Designing an antibody Fv against a bacterial 2Fe-2S ferredoxin

How does an antibody get a grip on a surface that water already suits so well? That was the problem posed by this site on a bacterial 2Fe-2S ferredoxin, a small electron-carrying protein. Its helices were crowded with glutamates and aspartates, with a few nonpolar side chains among them, and a neighbouring loop carried a lysine. Covering charged groups means stripping away some of their water, and a binder has to repay that cost.

The target sequence was: MPKMTFIYPDGKRQEVEAPLGQSILEIARANDVPIEGACDGSLSCSTCHVIVEPGYYELLDPAAEDEEDMLDLAIGVTKTSRLGCQVRMTEGLDGLTVTLSEETADFYKG

The starting Fv was: VH: QVQLVQSGAEVKKPGASVKVSCKAFGYIFTSRRLHWVRQAPGQGLEWVGWINPKSGRTRYAQKFQGRVTMTRDTSISTAYMELSRLRSDDTAVYYCAREGEKPFWPLASWGQGTMVTVSS VL: DIQMTQSPSSVSASVGDRVTIACQASQYIYDMVNWYQQRPGKAPQLLIYKASSLQSGVPSRFSGSGSGTDFTLTINSLQPEDFATYYCQQDYTYSDTFGGGTKLEIK

Folding the sequences together gives this model.
């Protein structure tokens, strides 16, 4: 079973089991990680925005134009940002580490 | 060979607007973001913002939000930066610069710069 | 936004000297620092990207190192053409940030 780690804005780390084929959003929801995902993966929002660790980012399929367009609108976006609904677990991504965005943190705080 | 050729120097009065152009050569204009960076006389580099030429989307530094507009015309491979309500401290050389290769986007190619002087 | 603190603001050195310039990020940015050289009256030119990768055409006397928050640019055996101003820049976020610059002057 692959694993992945969520890093919270305060630096807390949460390692979870990450079944093959599930999206980061699906894995987060299964483990009570506070990612909003308001559009449920339809690419009409940026609320599933995560920041991928650079080493793993290079292993991902490139973001499609629709995803890049949505990320351009996100707050706190970095060069290794992805929408969590668009990234699915593979064997090559075992140990995948992502940081929750400030948007996610604001939602949870609020 | 990538080249970015900018419009000529401008002299403006406070309160006016200026529009600087940057024409791209030697690559697919819509393939890379273009940034605008300015430098006041004797000062360091200050990022103004970028435009994605394919989509037309922009991001501006907080300091310039509300006063800067970046546009482009893909038919002539040209980007524009317009700065409004000019003040004397907007006097600077304005550079356009193109992003390099993803996923790490250094500013690999720079225009020659456009001097904008704002004086009463 | 990420602040980039560059030191020193200026340095005097002789041809043949070794010089190091430091740059510190206000938060962790991995290796996402670029270095630029700007000669008087000219546009900046990319020297180093991704902290340590040399841009094509840049002499091997230039090198970069660091990760996380602390980065350095080193110039071994200074040449007359190296007297210029040097800037670090983070490109981890979509809102690029430059260091304040280091002017390298001939002693």
């Amino acid at each position: 079973m692959p694993k992945m780690t969520f890093i919270y804005p305060d630096g807390k780390r949460q390692e979870v089991e990450a079944p093959l084929g599930q999206s980061i959003l699906e894995i987060a929801r299964a483990n009570d990680v506070p990612i909003e995902g308001a559009c449920d993966g339809s690419l009409s929002c940026s609320t599933c925005h995560v920041i991928v660790e650079p080493g793993y980012y290079e292993l991902l399929d490139p973001a499609a134009e629709d995803e890049e367009d949505m990320l351009d609108l996100a707050i706190g976006v970095t060069k290794t940002s992805r929408l969590g609904c668009q990234v699915r677990m593979t064997e090559g991504l075992d140990g995948l580490t992502v940081t929750l965005s400030e948007e996610t943190a604001d939602f949870y705080k609020g | 060979q990538v080249q970015l050729v900018q419009s000529g120097a401008e002299v403006k009065k406070p309160g006016a607007s200026v529009k600087v152009s940057c024409k791209a050569f030697g690559y697919i204009f819509t393939s890379r973001r273009l940034h605008w960076v300015r430098q006041a006389p004797g000062q360091g580099l200050e990022w103004v913002g970028w435009i994605n030429p394919k989509s037309g989307r922009t991001r501006y530094a907080q300091k310039f939000q509300g006063r800067v507009t970046m546009t482009r015309d893909t038919s002539i491979s040209t980007a524009y930066m317009e700065l409004s309500r000019l003040r004397s401290d907007d006097t600077a050389v304005y550079y356009c610069a193109r992003e390099g290769e993803k996923p790490f986007w250094p500013l690999a190619s720079w225009g020659q710069g456009t001097m904008v002087t704002v004086s009463s | 936004d990420i602040q980039m603190t560059q030191s020193p603001s200026s340095v005097s050195a002789s041809v043949g000297d070794r010089v190091t310039i430091a740059c510190q990020a206000s938060q962790y940015i991995y290796d996402m620092v670029n270095w630029y050289q700007q000669r008087p009256g000219k546009a900046p030119q990319l020297l180093i990207y991704k902290a340590s990768s040399l841009q094509s055409g840049v002499p091997s006397r230039f090198s970069g190192s660091g990760s996380g928050t602390d980065f350095t640019l080193t110039i071994n055996s200074l040449q007359p053409e190296d007297f210029a101003t040097y800037y670090c820049q983070q490109d981890y976020t979509y809102s690029d940030t430059f260091g304040g610059g280091t002017k390298l002057e001939i002693k």

Binder residues carry the label VH or VL, and all others belong to the target. Numbering runs sequentially along each chain and follows no antibody scheme. Structures and outcomes alike were computed rather than measured, with each effect judged by comparing one predicted interface with another.

In the starting model, basic VH side chains met target E65, E68 and D72. The third VL loop, CDR-L3, lay along target V77 to K79, while CDR-L1 and CDR-H3 approached the helical stretch from target P54 to E58. Each variant was built on the best design up to that point, which we will call the working design, and was compared with it.

Variant 1. The change was VL Y30->L, in CDR-L1, and its predicted effect was negative. The tyrosine had rested against target P54. With leucine there, the complex could not be modelled with confidence, so there were no trustworthy new contacts to examine. Aromatic rings often sit well against proline, and a shorter, branched side chain may have been a poor substitute. The starting Fv remained the working design.

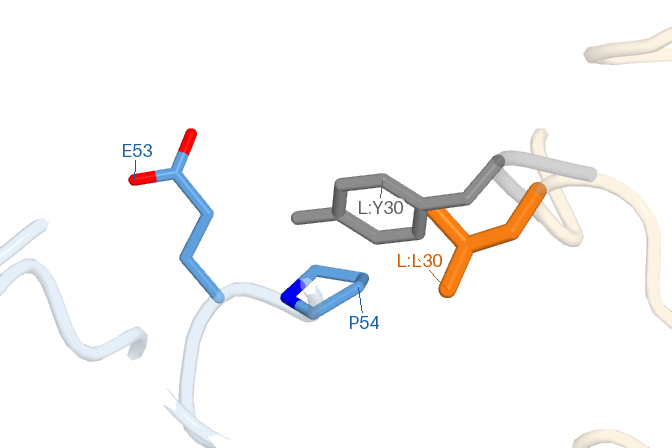
VL Y30->L is shown beside target E53 and P54, with the old side chain in gray, the new one in orange and target residues in blue. In every panel, a dashed line is a polar contact in that particular model; the text counts only contacts that most of the models share.

Variant 2. One position along, VL D31->Y had a positive predicted effect. The aspartate had found no lasting partner on the target. The tyrosine lay against target P54 and formed hydrogen bonds to the backbone of P54 and G55, as well as to E58. Elsewhere, VL Y30 reached target E53, VH P103 met target E58, and VL D96 gained a salt bridge to target K79. The likely reading was that a ring tipped with a hydroxyl suited this partly nonpolar, partly acidic patch better than another negative charge did. The change was carried forward.

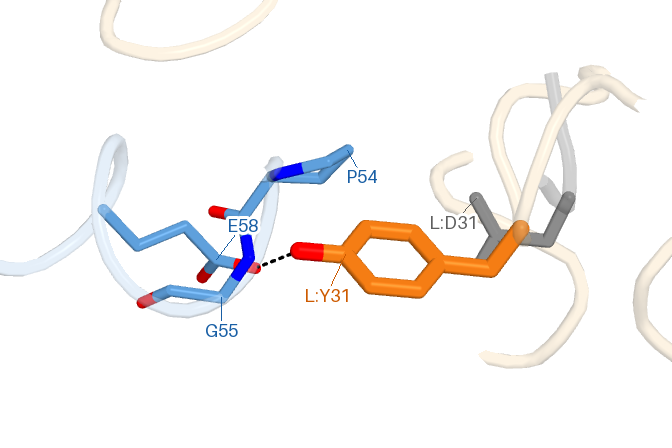
VL D31->Y is shown with target P54, G55 and E58.

Variant 3. For VH W105->F, in CDR-H3, the predicted effect was essentially neutral. Tryptophan had leaned on target K79, and phenylalanine did the same. Lysine has a long hydrocarbon stem beneath its charge, and apparently either ring could cover it about equally well. The working design kept its tryptophan.

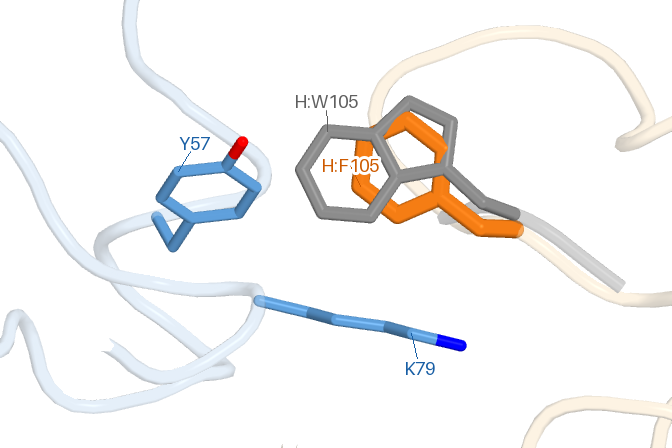
VH W105->F appears next to target Y57 and K79.

Variant 4. This variant combined VH E101->D in CDR-H3 with VL Y94->R in CDR-L3, and the predicted effect was positive. Neither acid at VH 101 made a stable contact with the target. At VL 94, arginine preserved the tyrosine's packing along target V77, T78 and K79, and added salt bridges to E68 and D72 and a hydrogen bond to the T78 backbone. Its long stem could thus follow the loop while its charged tip reached the acidic helix. Other contacts shifted too: VH R33 replaced VH K102 as a partner of target E68, and VH F104 engaged target K79. Arginine looked the likelier contributor, although this comparison could not separate the changes. Both entered the working design.

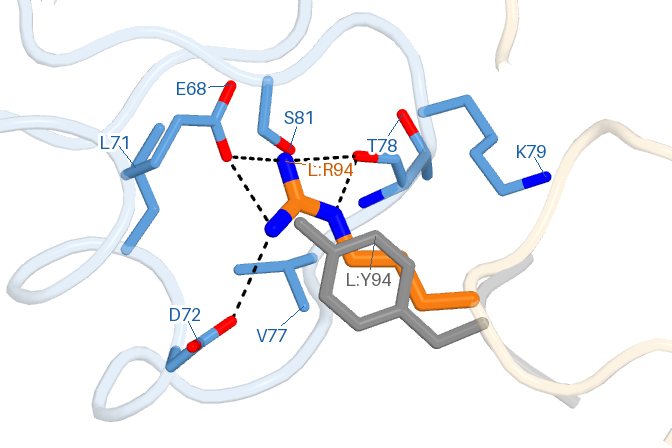
VL Y94->R is drawn among target residues including E68, D72, V77, T78 and K79.

Variant 5. Back in CDR-L1, VL Y31->N gave a strongly negative predicted effect. The tyrosine had packed against target P54 and E58 and made hydrogen bonds to E58 and the backbone of P54 and G55. Asparagine held on to none of these. Its neighbours also lost ground, as VL Y30 left target E53 and VL M32 left target T80. Asparagine can form hydrogen bonds, but it probably lacked the reach and the broad face needed here. Tyrosine stayed.

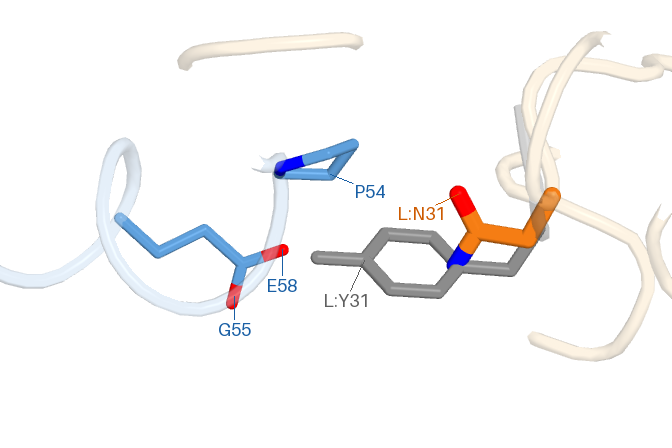
VL Y31->N is seen against target P54, G55 and E58.

Variant 6. Together, the CDR-H3 changes VH K102->S and VH F104->L had a negative predicted effect. Position VH 102 had no persistent target contact before or after. The phenylalanine had spread across target Y57, E58, K79 and T80, whereas leucine packed only against Y57, though its backbone hydrogen bond to K79 survived. Gains elsewhere, including a salt bridge from VH K54 to target D66, did not compensate. Reduced packing was a plausible cause, but removing a positive charge near an acidic target could also have mattered. Neither change was kept.

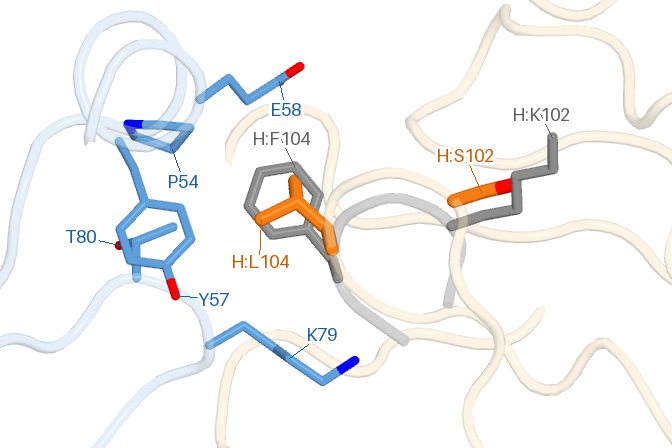
VH K102->S and VH F104->L are shown with target P54, Y57, E58, K79 and T80.

Variant 7. VL Y30->L came up again, now on the updated working design, and the predicted effect was strongly negative. Tyrosine had contacted both target E53 and P54, while leucine reached only P54. The differences extended to the other chain, where VH R33 lost its salt bridges to target E68 and D72, and VH K54 lost its bridge to E65. New bridges formed from VH R57 to target D69 and from VH R59 to target D72. This suggested that the tyrosine helped set how the whole Fv sat on the target, and the working design retained it.

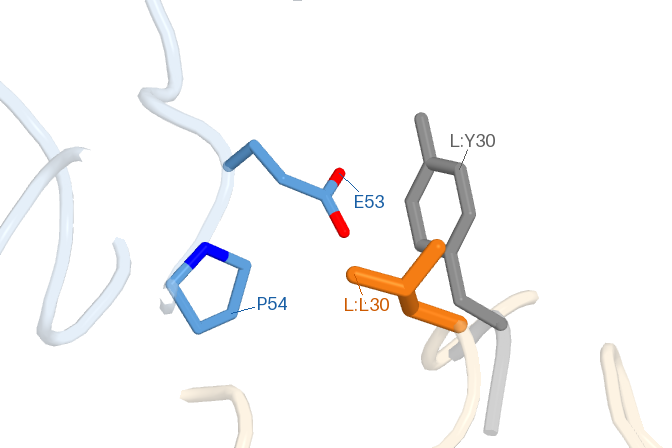
VL Y30->L is shown near target E53 and P54, with the old binder superimposed on the new pose.

Variant 8. In CDR-H2, the predicted effect of VH S55->I was negative. Serine had only grazed target D72, and the larger isoleucine settled against target D69 and L73. Meanwhile, however, VH F104 lost its packing against target Y57, K79 and T80. The added bulk may have nudged the binder enough to loosen CDR-H3, so that a local gain cost more valuable contacts elsewhere. The change was dropped.

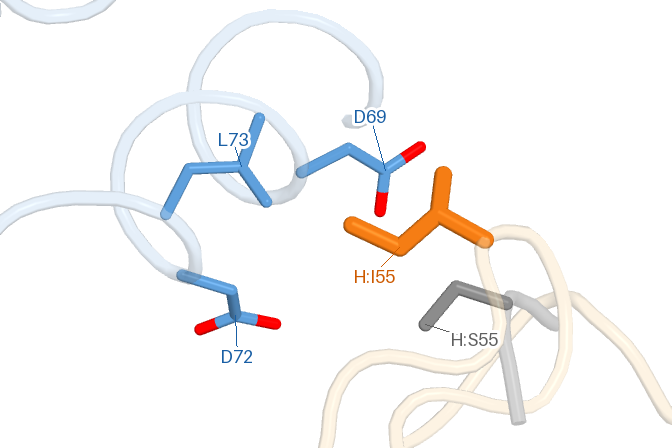
VH S55->I appears with target D69, D72 and L73.

Variant 9. VL R94->E reversed a charge in CDR-L3, with a large negative predicted effect. Arginine had bridged to target E68 and D72 while lying along V77 to K79. Glutamate kept only the contact with V77. VH R33 also lost its bridge to target E68, and VH F104 no longer packed against target K79 and T80. Repulsion from the target's carboxylates, added to the lost contacts, was the natural explanation. Arginine remained in place.

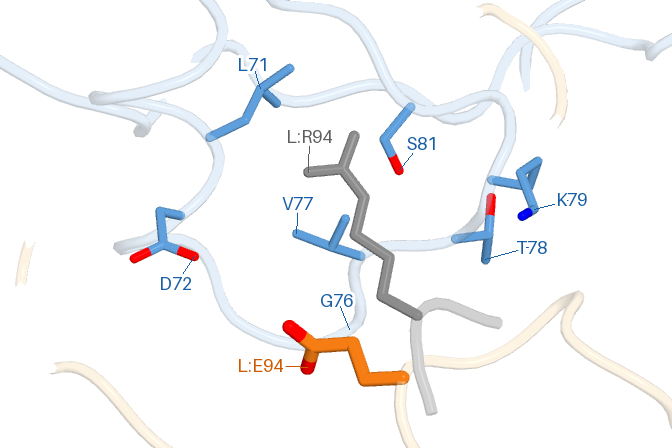
VL R94->E is drawn with target residues including D72, V77, T78 and K79.

Variant 10. At the adjacent position, VL T93->E produced a positive predicted effect. Threonine had merely brushed target T78 and K79, and glutamate made similarly faint contact with V77, T78 and K79. The only clear gain lay in another loop, where VH F104 now reached target P54. A negative charge near the target's lysine might have helped, but no salt bridge appeared, and the contacts did not really explain the result. Glutamate joined the working design.

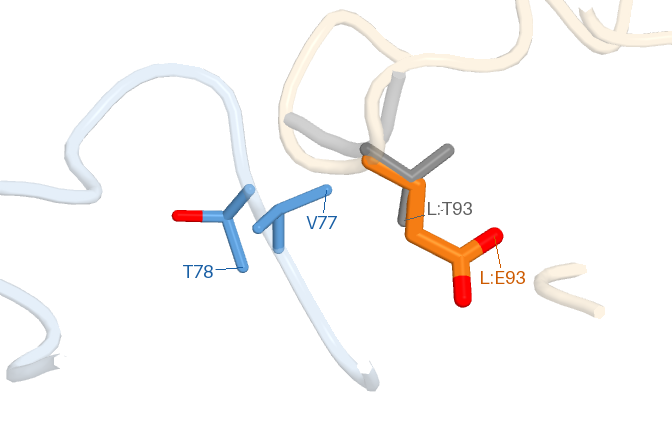
VL T93->E is shown beside target V77 and T78.

Variant 11. Shortening that side chain with VL E93->D had a roughly neutral predicted effect. Aspartate skimmed target V77, T78 and K79 just as glutamate had. VH N52 gained a hydrogen bond to target D72, while VH F104 lost its contact with target P54. The exact length of the acid seemed to matter little at this lightly engaged position, and glutamate was retained.

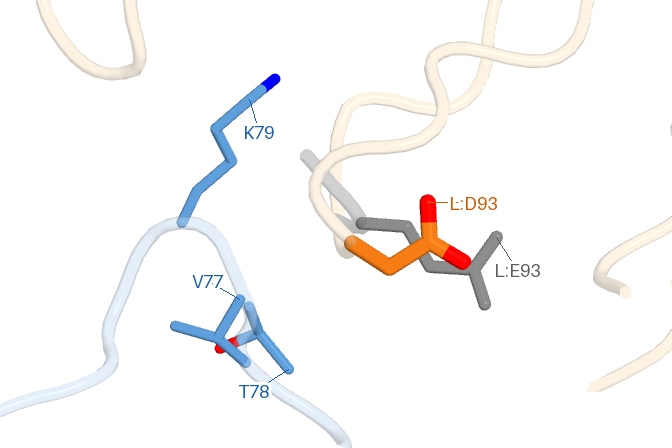
VL E93->D is seen alongside target V77, T78 and K79.

Variant 12. VL R94->Y restored the starting residue, and the predicted effect was negative. Tyrosine still covered target V77, T78 and K79, but the salt bridges to E68 and D72 and the hydrogen bond to the T78 backbone were gone. VH K102 took target E68 back from VH R33, and VH F104 lost its backbone hydrogen bond to target K79. Because VH D101 stayed in place, this variant showed that the predictions favored arginine in its own right. A positive side chain did best, a neutral one worse and a negative one much worse, as expected beside an acidic helix. The working design was unchanged.

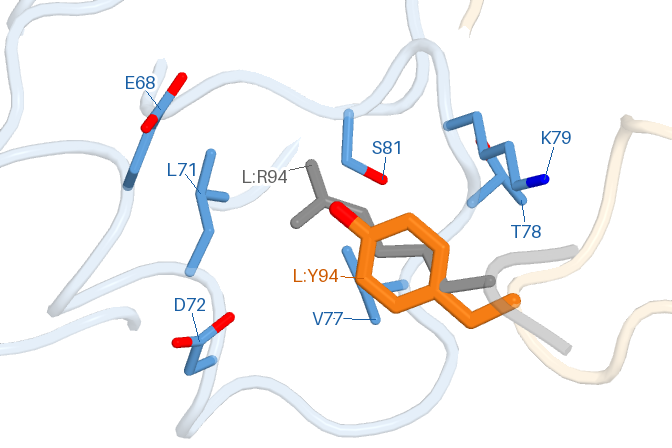
VL R94->Y appears among target residues including E68, D72, V77, T78 and K79.

Variant 13. Pairing VH F104->H with VL Y92->D had a strongly negative predicted effect. The phenylalanine had covered target P54, Y57, E58 and T80, and the tyrosine had rested on target T78. Each had also made a backbone hydrogen bond with target K79. No reliable arrangement of the new complex emerged. Exchanging both aromatic side chains for more polar ones may have removed too much packing surface, but neither change could be blamed individually. Both were discarded.

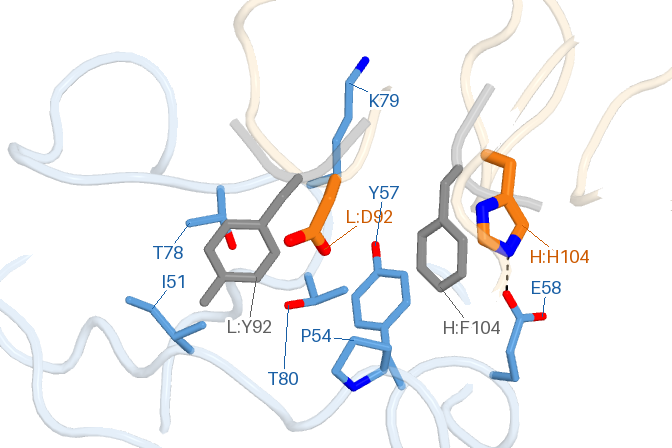
VH F104->H and VL Y92->D are shown with target residues including P54, Y57, E58, T78, K79 and T80.

Variant 14. With VH P103->K and VH F104->L, the predicted effect was large and negative. Proline had made only glancing contact with target E58, whereas lysine lay against target Y57 and P62 and formed a hydrogen bond to the L60 backbone. Leucine kept target Y57 and E58 but lost P54, T80 and the backbone hydrogen bond to K79. Proline restricts a backbone's freedom, so its removal may have loosened CDR-H3 just as the aromatic ring was lost. Those contributions could not be separated, and the pair was set aside.

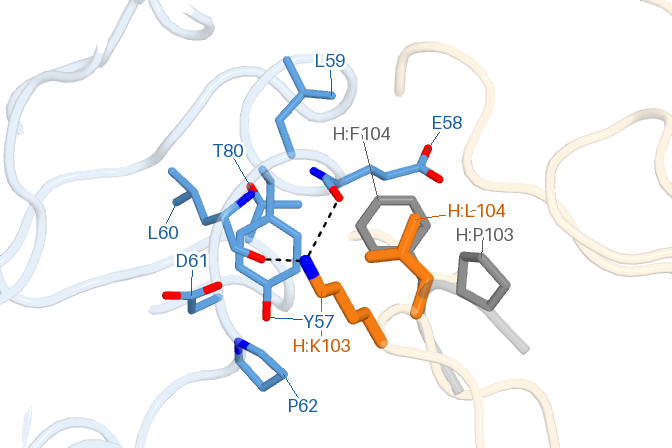
VH P103->K and VH F104->L are drawn with target residues including Y57, E58, L60, P62 and T80.

Variant 15. The single change VH F104->Q had a strongly negative predicted effect. Phenylalanine's packing across target P54, Y57, E58 and T80, along with its backbone hydrogen bond to K79, gave way to a faint touch on E58. VH W105 also lost target Y57, and new contacts elsewhere, such as a salt bridge from VH K102 to target E68, did not make up the difference. Here the position was tested alone, and a flexible polar amide seemed unable to replace a flat nonpolar ring. Phenylalanine stayed.

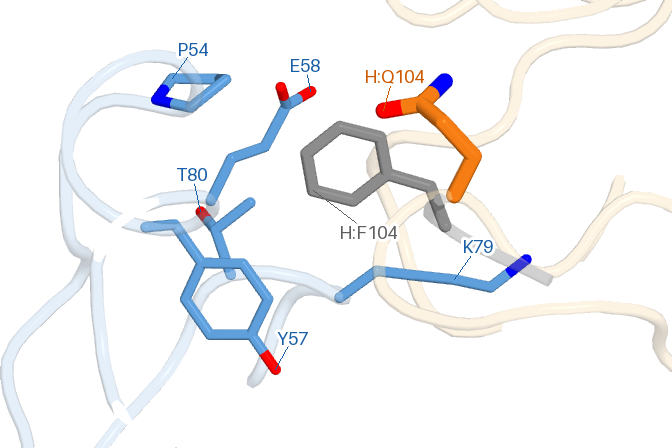
VH F104->Q is shown against target P54, Y57, E58, K79 and T80.

The best design overall was variant 10, which carried VH E101->D, VL D31->Y, VL T93->E and VL Y94->R. Relative to the starting Fv, the combined predicted effect was strongly positive, and the interface was modelled with confidence.

Its sequence was: VH: QVQLVQSGAEVKKPGASVKVSCKAFGYIFTSRRLHWVRQAPGQGLEWVGWINPKSGRTRYAQKFQGRVTMTRDTSISTAYMELSRLRSDDTAVYYCAREGDKPFWPLASWGQGTMVTVSS VL: DIQMTQSPSSVSASVGDRVTIACQASQYIYYMVNWYQQRPGKAPQLLIYKASSLQSGVPSRFSGSGSGTDFTLTINSLQPEDFATYYCQQDYERSDTFGGGTKLEIK

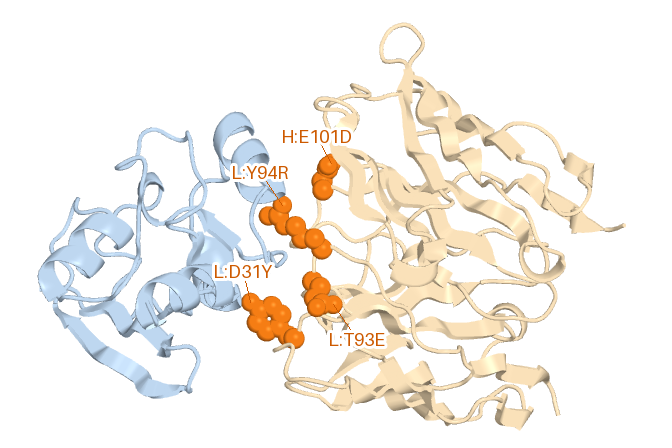
The whole final complex is shown with the target in pale blue, the binder in pale orange and the side chains that differ from the start as orange spheres.

So what did this target want from a binder? Around target P54, the predictions favored aromatic rings: tyrosine at VL 30, tyrosine at VL 31 to combine packing with hydrogen bonds, and phenylalanine at VH 104 to span the helix and the loop at target T80. Facing target E68 and D72, they favored a long, positive side chain, with arginine at VL 94 working alongside VH R33. Target K79 was met by the opposite charge, from VL D91 and VL D96, and by a backbone hydrogen bond from VL Y92. Nearby, either acid served at VL 93, and either tryptophan or phenylalanine served at VH 105.

The predictions disfavored leucine at VL 30, short polar residues at VL 31, glutamine at VH 104, an acid at VL 94 and the bulk of isoleucine at VH 55. They also went against every paired change that removed VH F104, even when new contacts appeared. Overall, they favored designs that kept the aromatic cluster seated and matched each charge to its local partner on the target.